# Antibody Fv design against a NUDIX domain-containing protein

Target, a NUDIX domain-containing protein: MSMDMTVPCDNGLINIRVGAIILKDGKFLMVGNNIRPEYLYSVGGRIKFGETAEEAVIREVYEETGVRMEVDRLGFINENYFYGDAEYNLGKLIYEISFFFYMKVPEDFEPECNSFTEDEHEEFLKWIAPDDPVKFYPEFFRTELLHPVNVVKHFLTDER

Starting Fv (heavy-chain residues prefixed H:, light-chain L:, target residues unprefixed, each chain numbered sequentially): VH: EVQLQQSGAELVRPGALVKLSCKASGFKVYYGAIHWVKQRPEQGLEWIGRIHLGVEEIIYDPKFQGKASITADTSSNTAYLQLSSLTSEDTAVYYCARTERKKPKTFKTYWGQGTSVTVSS VL: DIQMTQSPASLSVSVGETVTITCRASENVRNRLAWYQQKQGKSPQLLVYAASNLADGVPSRFSGSGSGTQYSLKINSLQSEDFGNYYCQHYRNSYPYTFGGGTKLEIK

Backbone model:
């Protein structure tokens, strides 16, 4: 059994996760859920111990879309500080490192199903444009995905 | 448990309108598609359409455009199928269904028990 | 519209036999193909998704195969509870999500 990379540190947690950038026809694929209904977030999740970040994002894309995709390149590394509001991390300070990968998206790509669940978490997949009036994270997708570049960019998001 | 509970049988006159309901429990209709399927007596299954509120999609088979209207209400957690201008061709059992991927690797489909609609001439 | 042609329309077989039901799509459905079983007076039940993946709780005597436009459902060592109707359906994101015409599996 592989464990998600969440590591206790002092009175907080360290998370290491991945996100997939799935671009098609000027839109990118995002996830909504019933626990935090106020915003969308990337296809992805925490890295499991024993995986590389690329292996993790390929696994998460398959689990959430039903389609196996290759990684094109690493696009972003994001650091985020926030206070947890999920059951496992309630009230704890979370330091989260996220690797965001541009995926090689097949021309005929479509998710197998627009709905998926994990335990009691209900989720859906939605295509959004950078200028859609919808709240999503990471916010920098709104500007960066308009004109993708080939260099890795670093961001700091501080939500304390 | 996930369940889809459909409204009871309908006996209606030609030209009338009927609204069938599909109440969900164990999940919220906002987060998943609800499909509607028609089955005439001794006939096969016909896909009518689906609604997914979170994705903001309502899609119909062109054959049912103008005949069927699919809606859903988050406060009652219920999907609806409205059929208008009823004829004998609309006599059928109508099912609602939900599909979802269940992480990490499974796919599930849940069906309502069906609602019988009889259009008497 | 993607048309789904299912054959045979009916089949009369004995317990213990092996049957194969086929489903042809008018276009490539990229393995977005499901098989359903429907017993008399009951709702359909999922048997196979993604052409070849068995749904939870489905006996291993069922198997799905195929790709592109050609798909099959195979039932090995047919049991008495397997008689009923079988339907394929594509769910490639190209509407409508058309069902095949069905196969009635009857006891010989």
């Amino acid at each position: 059994m592989s464990m998600d990379m969440t590591v206790p540190c002092d009175n907080g947690l360290i998370n290491i996760r991945v996100g997939a950038i799935i671009l098609k026809d000027g839109k990118f694929l995002m996830v909504g859920n019933n626990i935090r209904p106020e915003y969308l977030y990337s296809v992805g999740g925490r890295i499991k111990f024993g995986e590389t970040a690329e292996e993790a994002v390929i696994r998460e894309v398959y689990e959430e879309t039903g389609v196996r995709m290759e990684v094109d390149r690493l696009g972003f590394i994001n650091e985020n500080y926030f206070y947890g509001d999920a059951e496992y991390n309630l009230g704890k300070l979370i330091y989260e490192i996220s690797f965001f990968f541009y995926m090689k998206v097949p021309e005929d790509f479509e998710p197998e199903c627009n709905s998926f669940t994990e335990d009691e978490h209900e989720e859906f997949l939605k295509w959004i444009a950078p200028d859609d009036p919808v709240k999503f994270y990471p916010e920098f997708f709104r500007t960066e995905l308009l004109h993708p570049v080939n260099v890795v960019k670093h961001f700091l998001t501080d939500e304390r | 448990e996930v369940q889809l509970q459909q409204s009871g049988a309908e006996l209606v006159r030609p030209g009338a309108l009927v609204k069938l309901s599909c109440k969900a429990s164990g999940f919220k209709v906002y987060y998943g598609a609800i499909h509607w399927v028609k089955q005439r007596p001794e006939q096969g299954l016909e896909w009518i359409g689906r609604i997914h509120l979170g994705v903001e999609e309502i899609i119909y088979d062109p054959k049912f455009q103008g005949k069927a209207s699919i809606t859903a209400d988050t406060s009652s957690n219920t999907a609806y199928l409205q059929l208008s201008s009823l004829t004998s061709e609309d006599t059928a059992v109508y099912y609602c269904a939900r599909t979802e991927r269940k992480k990490p690797k499974t796919f599930k489909t849940y069906w309502g028990q069906g609602t019988s609609v009889t259009v008497s001439s | 519209d993607i048309q789904m042609t299912q054959s045979p329309a009916s089949l009369s077989v004995s317990v213990g036999e092996t049957v194969t039901i086929t489903c042809r799509a008018s276009e490539n459905v990229r393995n977005r193909l499901a098989w359903y079983q429907q017993k008399q007076g009951k709702s359909p039940q999922l048997l196979v998704y993604a052409a070849s993946n068995l749904a939870d709780g489905v006996p291993s005597r069922f198997s799905g195969s195929g790709s592109g436009t050609q798909y099959s459902l195979k039932i090995n060592s047919l049991q008495s509870e397997d008689f009923g109707n079988y339907y394929c359906q594509h769910y490639r994101n190209s509407y409508p999500y058309t069902f095949g015409g069905g196969t009635k599996l009857e006891i010989k």

Every structure and every effect on binding here is a computed prediction, and none is measured.

## Step 1: H:Gly54 and H:Lys105

H:glycine 54 to leucine, together with H:lysine 105 to glutamine, ranks far worse than the starting design. The variant has no reliable placement on the target. H:Gly54, in CDR-H2, only grazes the target's Phe124 and Lys126, while H:Lys105, in CDR-H3, makes no lasting contact. Leucine may crowd the loop or forbid a backbone shape that glycine allows, and glutamine removes a positive charge from a loop facing an acidic surface. Either could be responsible. The start remains the working design.

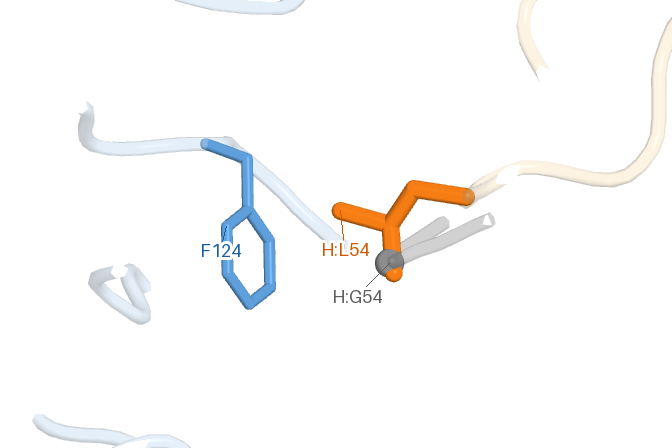
H:glycine 54 to leucine beside target Phe124, with the old side chain gray, the new one orange and the target blue. Only one of the repeated predictions is pictured each time, with dashes for its possible hydrogen bonds; a bond that most other predictions lack is treated as absent in the text.

## Step 2: L:Ala50 and L:Asn93

The calculation strongly disfavors L:alanine 50 to tyrosine combined with L:asparagine 93 to aspartate. No dependable complex emerges. In the working design, L:Ala50 of CDR-L2 brushes Glu112, and L:Asn93 of CDR-L3 rests against Glu110 and hydrogen-bonds to it through the backbone. Aspartate would put a negative charge next to that glutamate, and tyrosine may be too large for the space near Glu112. Both swaps are dropped.

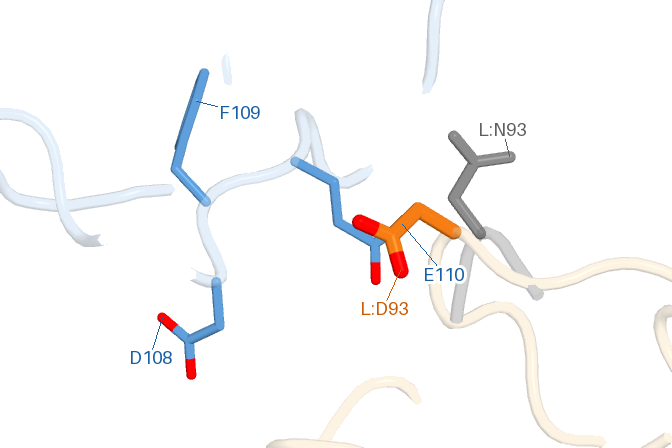
L:asparagine 93 to aspartate, overlaid on the earlier pose, with target Asp108, Phe109 and Glu110.

## Step 3: H:Val55

H:valine 55 to leucine ranks far worse. H:Val55, in CDR-H2, lies against Phe124 on a target strand, and with leucine the model cannot settle on a binding mode. Both side chains are hydrophobic, so the difference is presumably one of shape: valine is shorter and branches closer to the backbone. Valine stays.

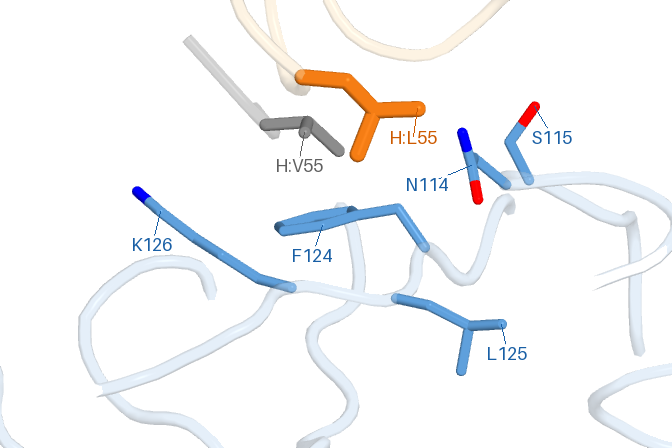
H:valine 55 to leucine near target Asn114, Ser115, Phe124, Leu125 and Lys126.

## Step 4: H:Gly26 and H:Thr106

With H:glycine 26 to tyrosine and H:threonine 106 to serine, the design ranks better. Position H:26, in CDR-H1, only skims Glu122 before and after, and H:106, in CDR-H3, has no persistent target contact in either form. Elsewhere, H:Val55 gains a contact with Lys126. These contacts do little to explain the gain, which may come from a subtle change in loop shape. Both swaps enter the working design.

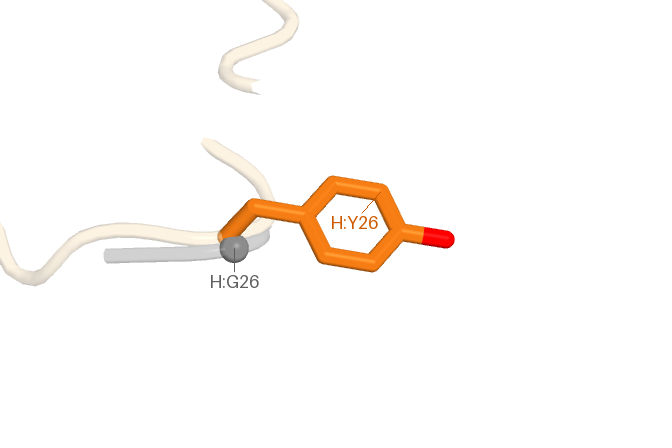
H:glycine 26 to tyrosine, with no target residue near enough to draw.

## Step 5: H:Lys102 and L:Ala50

H:lysine 102 to asparagine plus L:alanine 50 to proline is heavily disfavored by the calculation. The original residues sit at the margin of the interface, H:Lys102 near Thr117 and L:Ala50 near Glu112, yet the variant's placement becomes uncertain. Asparagine takes a positive charge out of CDR-H3, and proline restricts the CDR-L2 backbone. Their effects cannot be separated, and neither is kept.

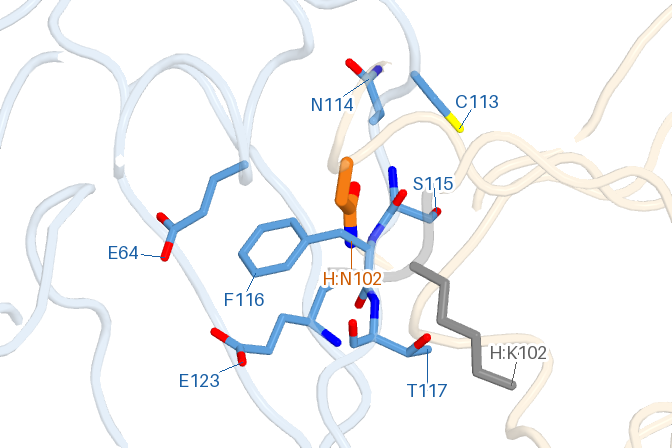
H:lysine 102 to asparagine, overlaid on the earlier pose, with target residues including Glu64, Phe116, Thr117 and Glu123.

## Step 6: H:Val55 and H:Arg101

Pairing H:valine 55 to asparagine with H:arginine 101 to lysine ranks far worse. The prediction gives no trustworthy complex. H:Arg101 is a hub in CDR-H3: it forms a salt bridge with Glu112, hydrogen-bonds to the backbone of Tyr62 and Glu63, and leans on Gly66 and Phe116. Its own backbone pairs with that of Ser115 and Thr117. Lysine keeps the charge but lacks the flat guanidinium group that can donate hydrogen bonds in several directions. Asparagine, meanwhile, puts a polar amide where valine meets Phe124 and Lys126. Either loss could matter, and the working design is unchanged.

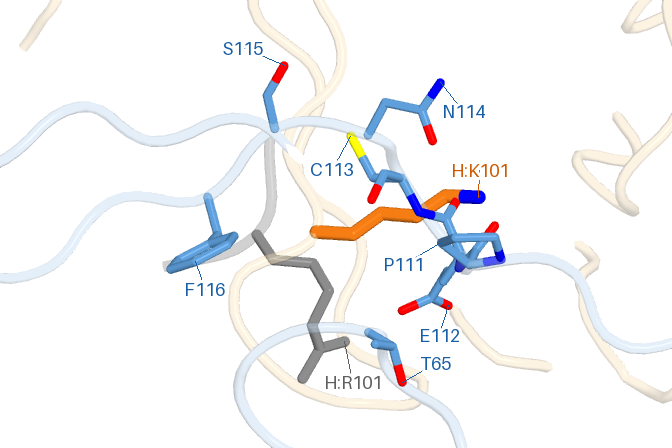
H:arginine 101 to lysine, overlaid on the earlier pose, with target Thr65 and Pro111 through Phe116.

## Step 7: H:Lys103 and L:Tyr91

The calculation strongly disfavors H:lysine 103 to tyrosine with L:tyrosine 91 to histidine. Again the binding mode is unresolved. H:Lys103 reaches from CDR-H3 into an acidic cluster, forming salt bridges with helical Glu60, Glu63 and Glu64 and with strand residue Glu118. It also lies along Phe116 and bonds backbone to backbone with Thr117. A neutral, bulky ring cannot offset that concentrated charge, which plausibly contributes to the fall. The shorter histidine may also miss the hydrogen bond that L:Tyr91, in CDR-L3, makes to Glu112. Both swaps are discarded.

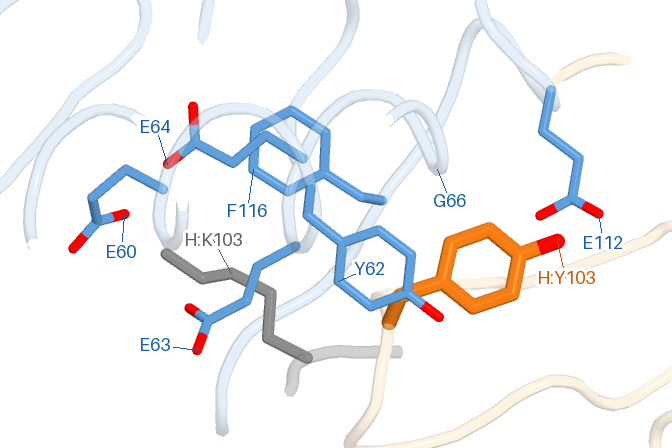
H:lysine 103 to tyrosine, overlaid on the earlier pose, with target residues including Glu60, Glu63, Glu64 and Phe116.

## Step 8: L:Asn93

L:asparagine 93 to leucine is favored by the calculation. Leucine preserves the backbone hydrogen bond and the close contact with Glu110, and now also nestles against Pro111 and Asn114. Its neighbors engage Glu110 too, L:Arg92 through a new salt bridge and L:Ser94 through its backbone. The nonpolar side chain probably fits the proline ring better and seats CDR-L3 more snugly against this target loop. The working design takes L:Leu93.

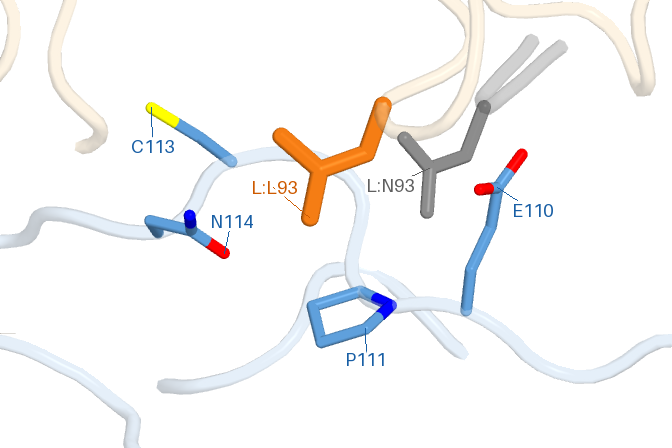
L:asparagine 93 to leucine beside target Glu110, Pro111, Cys113 and Asn114.

## Step 9: H:Val55 and L:Ala50

H:valine 55 to leucine, this time with L:alanine 50 to isoleucine, ranks far worse. Locally, both residues add contact: H:Leu55 reaches Asn114 as well as Phe124 and Lys126, and L:Ile50 presses on Glu112. However, L:Tyr91 loses its hydrogen bond and close contact with Glu112, and L:Ser94 loses its bond to Glu110. The extra bulk may displace existing interactions. Since H:Leu55 fares badly alone in step 3, isoleucine need not be the cause. Neither swap is retained.

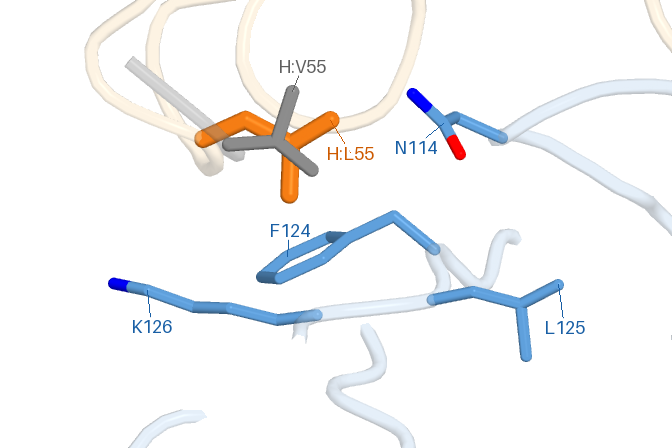
H:valine 55 to leucine with target Asn114, Phe124, Leu125 and Lys126.

## Step 10: H:Pro104 and L:Tyr91

H:proline 104 to threonine and L:tyrosine 91 to threonine together leave the ranking about level. H:Thr104 sits against Glu63 as the proline does. L:Thr91 gives up the hydrogen bond to Glu112 and hardly reaches that residue, while H:Phe107 picks up a contact with Cys113. The tyrosine's bond thus looks dispensable, at least in this pairing, which points toward H:Lys103 as the larger loss in step 7. The working design keeps its proline and tyrosine.

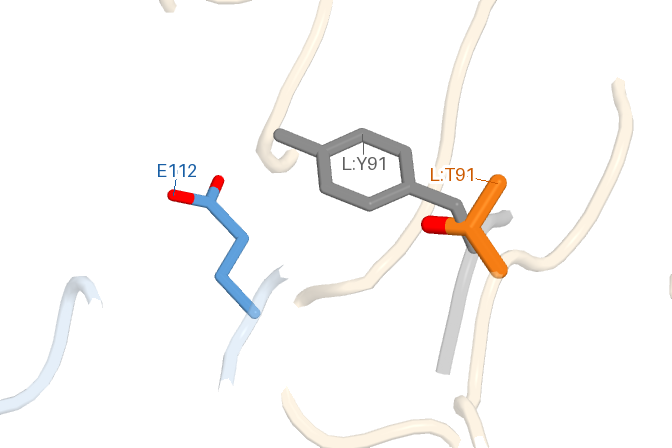
L:tyrosine 91 to threonine near target Glu112.

## Step 11: H:Ala33 and H:Lys103

A far worse ranking follows H:alanine 33 to lysine with H:lysine 103 to tyrosine. The model finds no convincing arrangement. H:Ala33, in CDR-H1, just brushes Ser115, and a long charged side chain may not fit there. Tyrosine again removes the charge that pairs H:103 with Glu60, Glu64 and Glu118. Both variants carrying it rank poorly, which casts suspicion on this swap, although it is not tested alone. The pair is set aside.

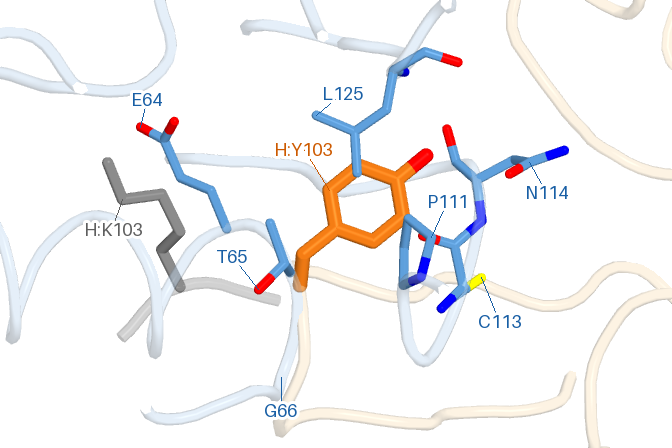
H:lysine 103 to tyrosine, overlaid on the earlier pose, with target residues including Glu64, Thr65, Gly66 and Pro111.

## Step 12: H:Glu100

The calculation is essentially indifferent to H:glutamate 100 to glutamine. This CDR-H3 residue stays against Ser115 and Thr117 but loses its hydrogen bond to Thr117. H:Val55 gains contact with Asn114, while H:Arg101 slips away from Gly66. Shedding a negative charge near an acidic target may roughly balance the lost bond. The swap is not adopted.

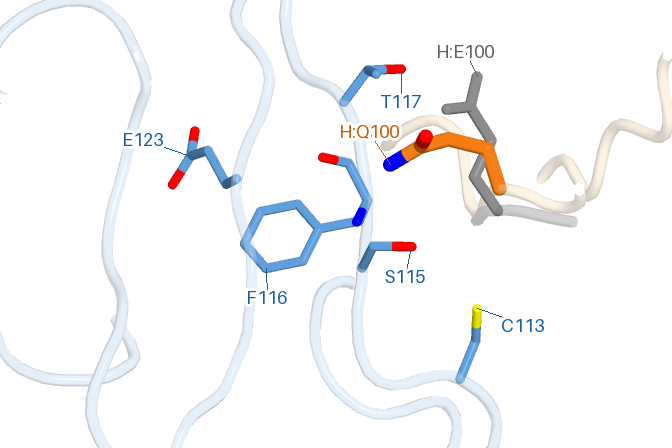
H:glutamate 100 to glutamine with target Cys113, Ser115, Phe116, Thr117 and Glu123.

## Step 13: H:Tyr26

Reverting H:tyrosine 26 to glycine ranks about the same. Both residues have only glancing contact with Glu122. The ring seems to contribute little here, which hints that H:Ser106 matters more to the gain in step 4, though the surrounding sequence now differs. H:Tyr26 remains in the working design.

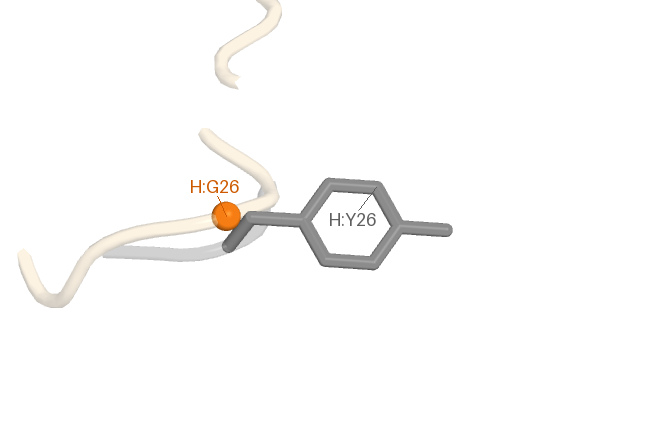
H:tyrosine 26 to glycine, with no target residue within drawing range.

## Step 14: H:Ile34 and H:Glu100

H:isoleucine 34 to threonine, combined with H:glutamate 100 to glutamine, ranks better. Position H:34, in CDR-H1, has no sustained target contact either way, and H:Gln100 again rests on Ser115 and Thr117 without the hydrogen bond. H:Arg98 gains a salt bridge with Glu122, while L:Ser94 loses its bond to Glu110. Because glutamine alone makes little difference in step 12, the gain appears to need H:Thr34, by itself or in combination. It may act indirectly by adjusting how the heavy-chain loops sit. Both swaps are carried forward.

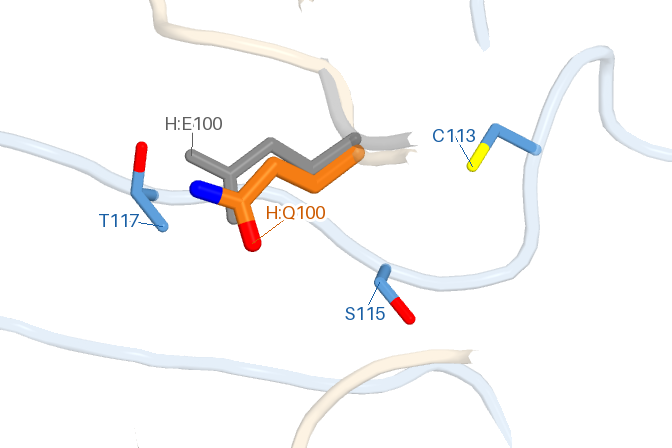
H:glutamate 100 to glutamine beside target Cys113, Ser115 and Thr117.

## The resulting design

The design from step 14 is the best overall. It ranks far better than the start, has a confidently predicted interface, and carries H:Tyr26, H:Thr34, H:Gln100, H:Ser106 and L:Leu93.

Final Fv: VH: EVQLQQSGAELVRPGALVKLSCKASYFKVYYGATHWVKQRPEQGLEWIGRIHLGVEEIIYDPKFQGKASITADTSSNTAYLQLSSLTSEDTAVYYCARTQRKKPKSFKTYWGQGTSVTVSS VL: DIQMTQSPASLSVSVGETVTITCRASENVRNRLAWYQQKQGKSPQLLVYAASNLADGVPSRFSGSGSGTQYSLKINSLQSEDFGNYYCQHYRLSYPYTFGGGTKLEIK

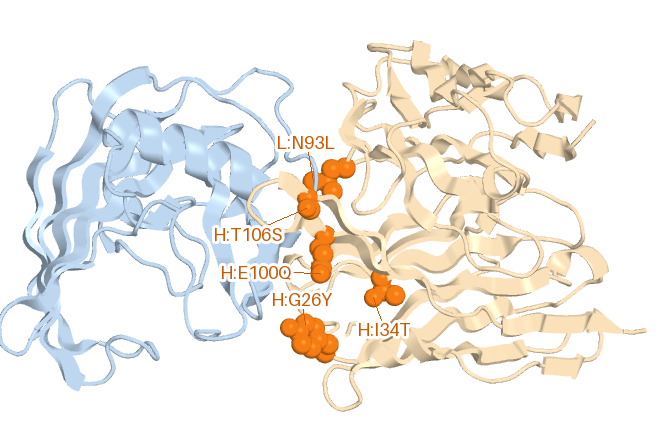
The whole final complex, with the target pale blue, the binder pale orange and side chains that differ from the start as orange spheres.

## What this target wants

The predictions favor positive side chains against the target's acidic surface. At the center, H:Lys103 serves the cluster of Glu60, Glu63, Glu64 and Glu118, and H:Arg101 links Glu112 to the helix backbone. Around them, H:Arg98 pairs with Glu122, L:Arg30 with Asp108 and L:Arg92 with Glu110. The charges reverse at Lys126, which meets H:Glu56.

The modelled interface also relies on fitted nonpolar and aromatic contacts. H:Tyr30, H:Tyr31, H:His52 and the compact H:Val55 gather around Phe124, and leucine at L:93 suits Pro111 and Asn114. There appears to be more freedom at H:26, H:100 and, at least jointly, H:104 and L:91. Smaller polar residues at H:34 and H:106 accompany gains without directly engaging the target.

The clearest swap to avoid is leucine at H:55. On the weaker evidence of paired swaps, the predictions also discourage replacing H:Arg101 or H:Lys103, removing the lysines at H:102 and H:105, placing an acid at L:93, and enlarging the small residues at H:33, H:54 and L:50.